Side-chain chemistry at an antibody interface with the carbon storage regulator

The bacterial carbon storage regulator posed a problem of mixed chemistry. The site combined β-strands, a helix and loops, with nonpolar side chains lying among charged ones, so a binder had to cover hydrophobic surface while compensating any polar groups it deprived of water. The binder examined here was an antibody Fv. None of its variants was made or assayed, and all structures and binding effects were computed.

Target sequence: MGFLTVTRREGETIRLTIDPGVDTEKLLALLLRDGITIHMHRGQRDGHIRVGIEAPKQIQISRAELVED

Starting Fv: VH: EVQLVQSGAEVKKPGSSVKVSCKASGGTLSGSIISWVRQAPGQGLEWMGGIMVDVGVTNYAQKFQGRVTITADESTSTAYMELSSLRSEDTAVYYCARQNNKKDEPQTISWGQGTLVTVSS VL: NFMLTQPHSVSESPGKTVTISCTRSSGSIDSDHVYWYQQRPGSAPTTVIYRDTNRQSGVPDRFSGSIDSSSNSASLTISGLKTEDEADYYCQSHEGSVLNVVFGGGTKLTVL

Computed backbone of the complex, before any changes:
């Protein structure tokens, strides 16, 4: 399992992508067994939300503004 | 690289509690998972539990459920592990370990120096 | 829950190569990353390999990690053995969540 914590505001995006060349059958089996878990907690600053994402290790979890491909 | 500095050795009586601290130096605990791992004399590493610092989510090994509490204070970059109802079998060295899970950084694991907790009458 | 099984002890001569196995009892070894730790007597563990195959900074390139899906195992390989490599070695993985850690039982490496 991989994990990412980010702070987001309304209108901001989190992107999940799949590593090139992964074994798709193994990835599907992991998704069927473990799924993707999203934890949400209110941040200390008004208008901010902390998001924790757990996903199979073959899934890249990133902030969308940092992913251009 | 973030270094983890733990609180000093403690001698405790059965039935009491101990709270061990783990302070990050040269960085923060943000974006981290902190695990607590203990090692009884002559034994292997035993996971006790952990915390996802930014979201405050915890999980504990079944063996310690109900006796262990793990917390983190982001303002001081310090994690804590409290173990209650101590028994002689809890005599061990207690380690904290930090896993950095940020995409563009080395996804390394750092270990604290360990804290000896001795439980004796 | 699964177990990670390591040999209790291994030994080899200086200059030779040793491989320490870490076998997952149920589910696939590919499901979760594998980590390797070195612990010298009287010291805290230090990380040798993170995320299956990556060497921690400062670890010599004679240490390598690998995954073998067919035997459902991970391996730590140490070539060019030195007496300073004598230590306990632990593998570690996760079960379904990064907050559910599983350690192997540890392997004592003796360099004779």
């Amino acid at each position: 399992m991989g994990f990412l914590t980010v702070t987001r505001r309304e209108g901001e995006t989190i992107r999940l992508t799949i590593d090139p060349g992964v074994d798709t059958e193994k990835l599907l089996a992991l998704l069927l067994r473990d799924g993707i878990t999203i934890h949400m907690h209110r941040g200390q600053r008004d208008g901010h939300i902390r998001v924790g994402i757990e996903a199979p290790k073959q899934i890249q979890i990133s902030r969308a503004e940092l992913v251009e491909d | 690289e973030v270094q983890l500095v733990q609180s000093g050795a403690e001698v405790k009586k059965p039935g009491s509690s101990v709270k061990v601290s783990c302070k990050a130096s040269g960085g923060t605990l943000s974006g981290s998972i902190i695990s607590w791992v203990r090692q009884a004399p002559g034994q292997g590493l035993e996971w006790m539990g952990g915390i996802m610092v930014d979201v405050g989510v915890t999980n504990y090994a079944q063996k310690f459920q109900g006796r262990v509490t793990i917390t983190a204070d982001e303002s001081t970059s310090t994690a804590y592990m409290e173990l209650s109802s101590l028994r002689s079998e809890d005599t061990a060295v207690y380690y904290c370990a930090r896993q950095n899970n940020k995409k563009d950084e080395p996804q390394t694991i750092s270990w604290g120096q360990g804290t000896l907790v001795t439980v004796s009458s | 829950n699964f177990m990670l099984t390591q040999p209790h002890s291994v030994s080899e001569s200086p200059g030779k190569t040793v491989t320490i196995s870490c076998t997952r009892s149920s589910g696939s070894i590919d499901s979760d990353h594998v980590y390797w730790y070195q612990q010298r007597p009287g010291s805290a563990p230090t990380t040798v390999i993170y995320r299956d195959t990556n060497r921690q900074s400062g670890v010599p390139d004679r240490f390598s990690g690998s995954i073998d899906s067919s035997s459902n195992s991970a391996s730590l390989t140490i070539s060019g053995l030195k007496t300073e490599d004598e230590a306990d070695y632990y593998c570690q993985s996760h079960e379904g969540s990064v907050l559910n850690v599983v350690f192997g039982g540890g392997t004592k490496l003796t360099v004779l």

Binder residues carry the prefix H: or L: for the heavy or light chain, and target residues have no prefix. Numbering runs sequentially along each chain and follows no antibody scheme. Each mutant was made from, and compared with, the parent sequence, meaning the best design up to that point.

(1) What H:Val57Ala did to predicted binding was leave it much as it was. The CDR-H2 valine had rested against His39 on a target strand, whereas alanine hardly reached it, and L:Val98 gained contact with Glu54. The valine's contact appeared dispensable, and the parent sequence was retained.

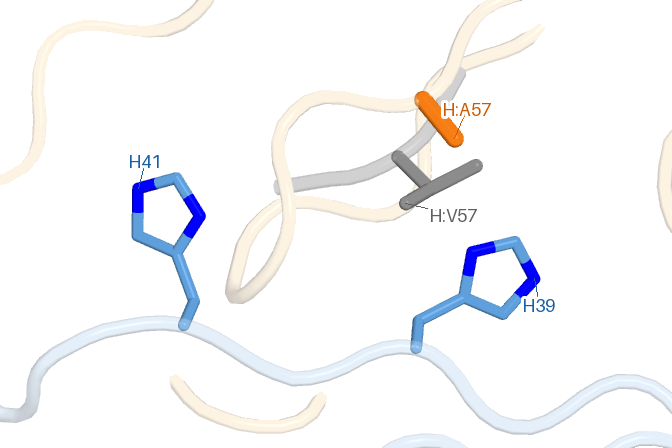
H:Val57Ala beside His39 and His41, with the old side chain gray, the new one orange and target residues blue, as in all close-ups. Here and below, any dashes link polar atoms that lie close in one sampled model; the discussion ignores those that don't recur across predictions.

(2) With L:Asp30Ser in place, computed binding stayed level. This CDR-L1 position lost its salt bridge to the helical Lys26 but kept a backbone hydrogen bond to Lys57. Elsewhere, H:Asp54 paired with Arg50, and H:Asn101 and H:Lys103 formed main-chain hydrogen bonds with Thr5, possibly offsetting the loss. The change was not kept.

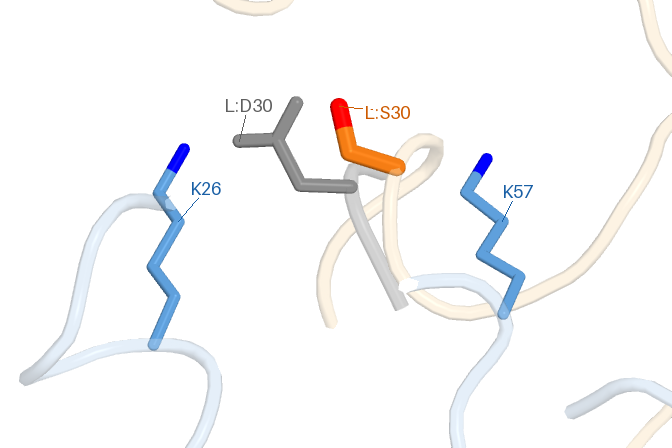
L:Asp30Ser with Lys26 and Lys57.

(3) As far as modelled binding went, L:Asp30Glu and L:Asp52Glu together were neutral. The first glutamate preserved the salt bridge to Lys26 and the backbone bond to Lys57, while the second, in CDR-L2, still paired with Lys57. The flexible lysines presumably accommodated the longer acids. Neither change was adopted.

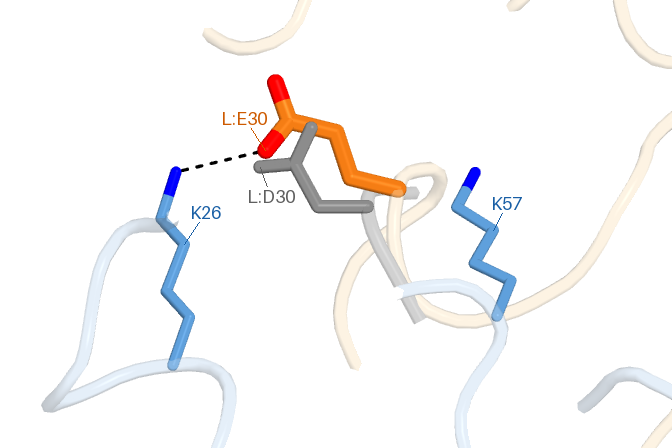
L:Asp30Glu with Lys26 and Lys57.

(4) When the binder took on H:Lys103Ile, the result was a large improvement in predicted binding. The CDR-H3 lysine had only grazed Ile61 and Ser62. Isoleucine settled against both and against Val6, and its main chain hydrogen-bonded with that of Thr5. H:Asn101 also bonded to the Thr5 backbone, H:Gln107 met Leu4, and H:Asp54 formed a salt bridge with Arg50, although H:Asp54 left Thr5 and H:Val57 left His39. The Thr5 bonds and the Arg50 bridge had appeared in mutant 2 without net benefit, so the likelier source of the gain was the fit of a nonpolar, β-branched side chain against hydrophobic strand residues. This mutant became the parent sequence.

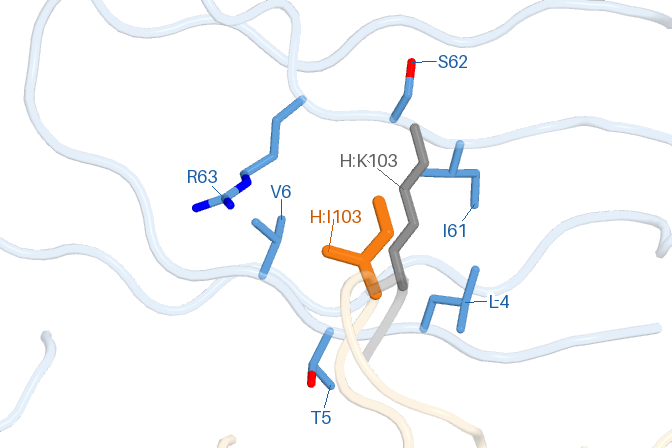
H:Lys103Ile among Leu4, Thr5, Val6, Ile61, Ser62 and Arg63, with the old binder superimposed on the new pose.

(5) The effect of H:Asp104Tyr was to leave expected binding about the same. This CDR-H3 aspartate had formed a salt bridge with Arg63. Tyrosine instead lay against Ser62, Arg63 and Leu66 and hydrogen-bonded to the Arg63 backbone, while H:Val57 returned to His39. The exchange seemed an even one and was not carried forward.

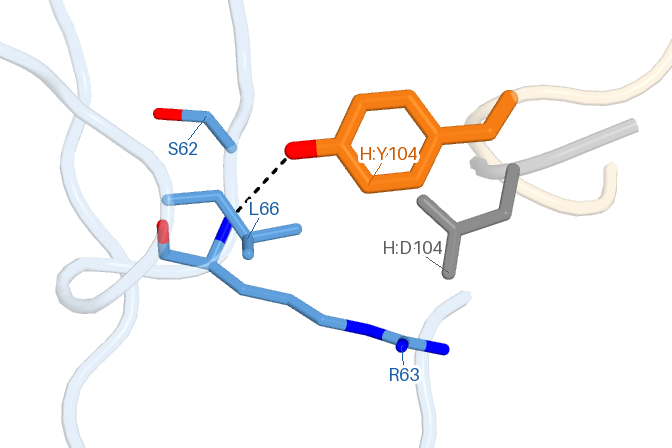
H:Asp104Tyr with Ser62, Arg63 and Leu66.

(6) With H:Asp104Gly in place, predicted binding held steady, and the parent sequence stood. Glycine gave up the Arg63 salt bridge and made no persistent contact, although H:Val57 met His39 and L:Val98 met Glu54. The ion pair therefore appeared inessential.

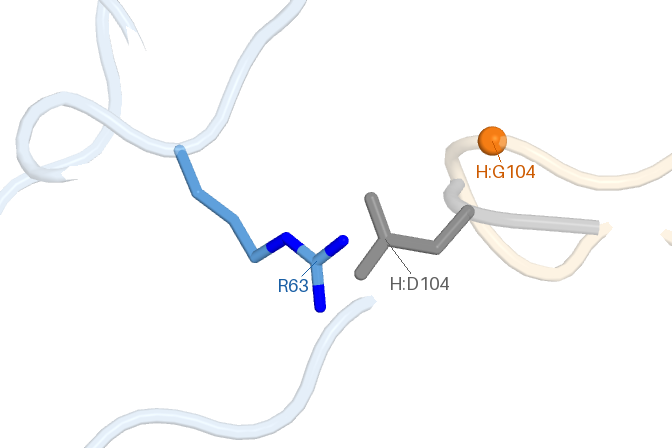
H:Asp104Gly near Arg63.

(7) For computed binding to the target, L:Gly96Asp was neutral. The CDR-L3 glycine had lain at the fringe of Met1, Arg33 and Asp34. Aspartate formed a salt bridge with Arg33 but also approached the negative Asp34 on the same helix, so attraction and repulsion may have cancelled. Glycine was retained.

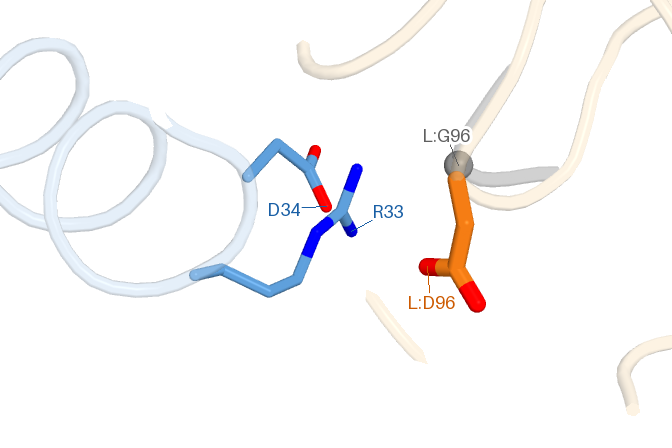
L:Gly96Asp with Arg33 and Asp34.

(8) Introducing L:Asp52Glu alone resulted in no appreciable shift in modelled binding. Either acid formed the salt bridge with Lys57, suggesting, as in mutant 3, that this loop lysine tolerated partners of different lengths. The change was set aside.

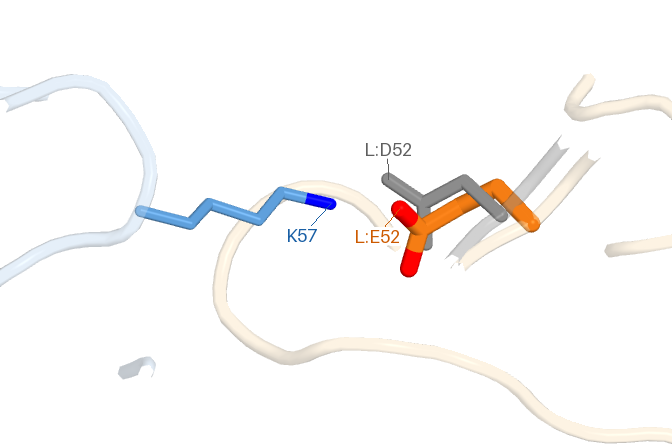
L:Asp52Glu with Lys57.

(9) What H:Val53Ile did was leave predicted binding essentially unaltered. Both valine and isoleucine at this CDR-H2 position made only glancing contact with Arg50, so the added carbon apparently found nothing to cover. The parent sequence was kept.

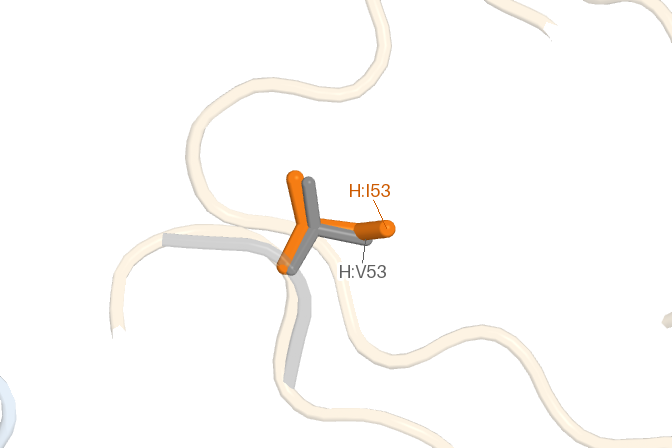
H:Val53Ile, with no target residue near enough to be drawn.

(10) With L:His94Ile in place, expected binding remained level. Histidine in CDR-L3 had scarcely reached Met1, whereas isoleucine rested against it. A chain terminus may be too mobile to reward such nonpolar contact, and the change was not adopted.

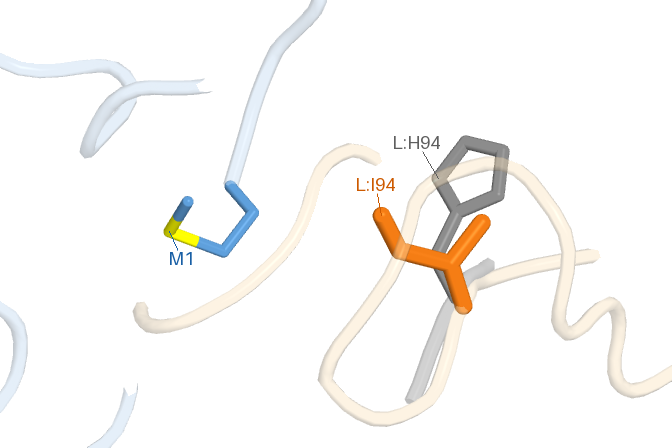
L:His94Ile with Met1.

(11) As far as predicted binding went, H:Asp104Phe was detrimental. The ring lay against Arg63 in place of the salt bridge, and the neighbouring H:Ile103 lost contact with Ser62. Neither lost charge nor added bulk was a sufficient explanation, because glycine and tyrosine had been tolerated. More plausibly, a ring without tyrosine's hydrogen-bonding hydroxyl sat in a way that disturbed the isoleucine. Aspartate was retained.

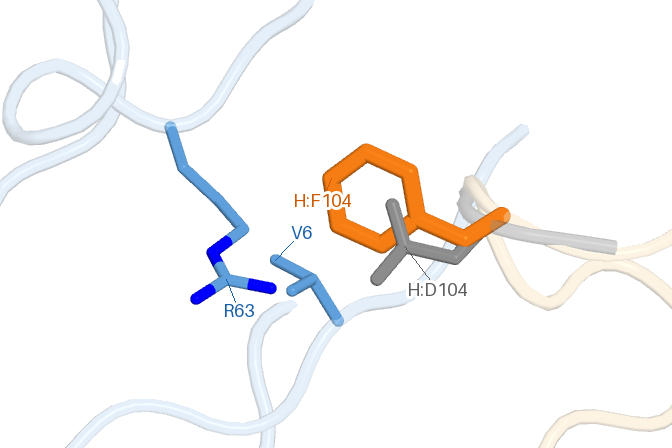
H:Asp104Phe with Val6 and Arg63.

(12) When the binder took on L:His33Tyr, the result was an improvement in computed binding. The CDR-L1 histidine had leaned on Lys57, and tyrosine kept that contact while extending to Gly2. Because glycine leaves its backbone accessible, the larger ring probably covered surface that histidine could not. This mutant became the parent sequence.

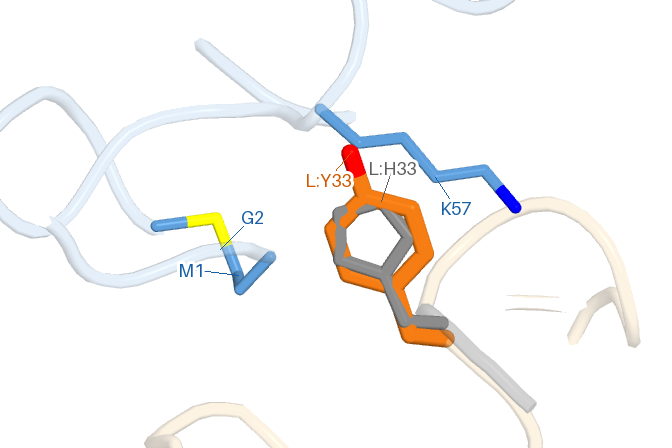
L:His33Tyr with Met1, Gly2 and Lys57.

(13) What H:Val55Phe and L:Val98Ser together did to predicted binding was strengthen it. In CDR-H2, valine had contacted His39 and His41, while phenylalanine also reached Phe3, Met40, Arg50, Val51 and Gly52. In CDR-L3, valine had lain against Gly2 and Phe3 with a backbone hydrogen bond to Glu54, but serine only brushed these residues. H:Asp54 also lost a backbone bond to Arg50. The ring's spread across the strands was a plausible source of the gain, but neither change was examined alone, so credit belonged to the pair. Both entered the parent sequence.

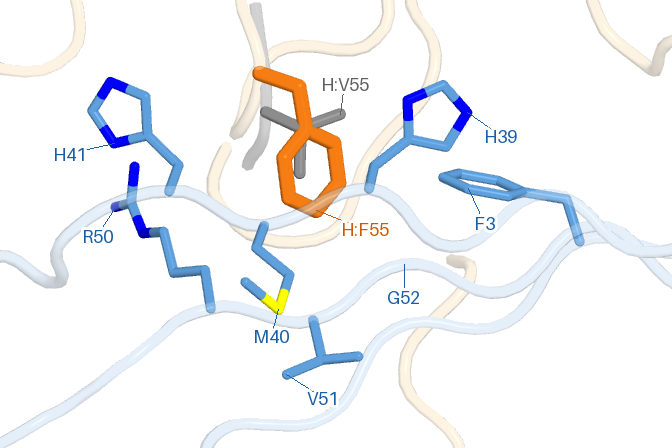
H:Val55Phe among Phe3, His39, Met40, His41, Arg50, Val51 and Gly52.

(14) With H:Ile33Leu and L:Arg51Lys in place, modelled binding stayed level. Leucine in CDR-H1 largely lost isoleucine's contact with Phe3. Lysine in CDR-L2 gave up arginine's hydrogen bond to the Phe3 backbone and merely skimmed Leu4, while L:His94 closed on Met1. The contacts did not explain why the losses cost so little. Neither change was kept.

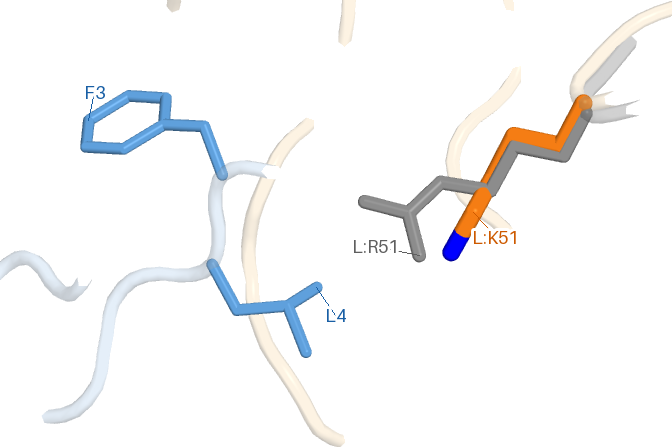
L:Arg51Lys with Phe3 and Leu4.

(15) In terms of expected binding, L:Ser97Thr was neutral. Threonine preserved both the hydroxyl group and the hydrogen bond to Glu54 at this CDR-L3 position, and L:His94 again met Met1. The added methyl group seemed immaterial, and serine was retained.

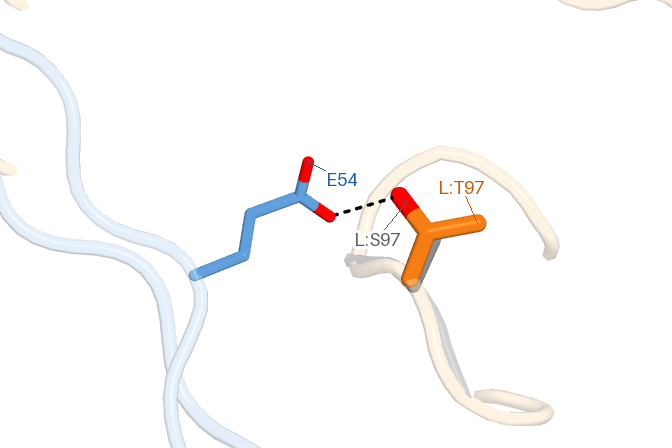
L:Ser97Thr with Glu54.

(16) Giving the binder H:Asp104Gln produced no clear difference in predicted binding. The neutral amide stayed against Arg63 without the salt bridge, supporting the inference that charge was optional here. The parent sequence stood.

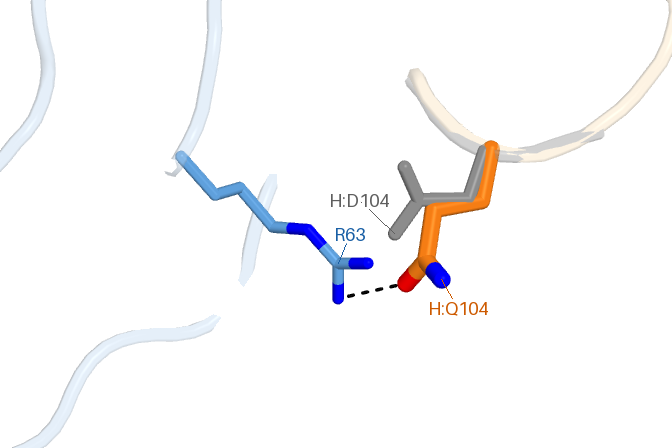
H:Asp104Gln with Arg63.

(17) The effect of H:Asp54Glu was to leave computed binding about where it was. Both acids at this CDR-H2 position lay against Arg50 and formed a salt bridge with it, so the extra length apparently offered nothing new. The change was not adopted.

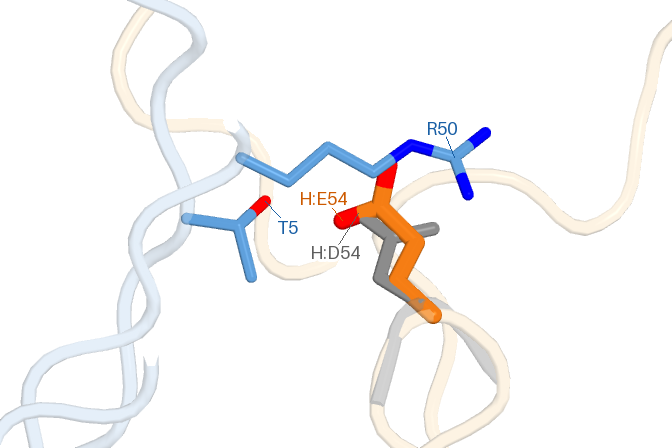
H:Asp54Glu with Thr5 and Arg50.

The best design overall was mutant 13, which carried H:Val55Phe, H:Lys103Ile, L:His33Tyr and L:Val98Ser. It was predicted to bind far better than the starting Fv, and its interface was modelled with confidence.

Final sequence: VH: EVQLVQSGAEVKKPGSSVKVSCKASGGTLSGSIISWVRQAPGQGLEWMGGIMVDFGVTNYAQKFQGRVTITADESTSTAYMELSSLRSEDTAVYYCARQNNKIDEPQTISWGQGTLVTVSS VL: NFMLTQPHSVSESPGKTVTISCTRSSGSIDSDYVYWYQQRPGSAPTTVIYRDTNRQSGVPDRFSGSIDSSSNSASLTISGLKTEDEADYYCQSHEGSSLNVVFGGGTKLTVL

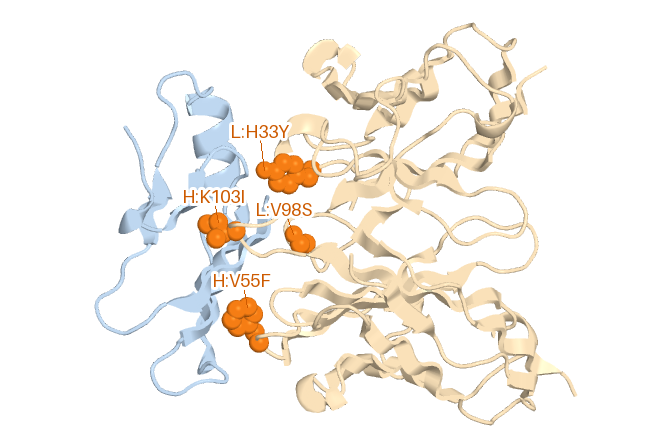
The whole final complex, with the target pale blue, the binder pale orange and side chains that differ from the start as orange spheres.

The predictions chiefly favored nonpolar coverage of the target's strands. They preferred isoleucine to lysine at H:103, against Leu4, Val6, Ile61 and Ser62, with the backbones of H:101 and H:103 bonded to Thr5. They also favored tyrosine at L:33, over Gly2 and Lys57, and phenylalanine at H:55, across the surface around His39 and Gly52, the latter assessed only alongside serine at L:98. H:Ile33, H:Met52 and H:Asn101 completed the cover of Phe3.

Around this core, the favored design placed acids at H:54 and H:74 against Arg50, at L:30 against Lys26, at L:32 against Arg33 and at L:52 against Lys57, with a hydroxyl at L:97 for Glu54. Lengthening acids brought no predicted gain where it was tried, nor did adding one beside the opposing charges of Arg33 and Asp34. Position H:104 accepted aspartate, glutamine, glycine or tyrosine, but the predictions argued against phenylalanine there, possibly because it unsettled the adjacent isoleucine.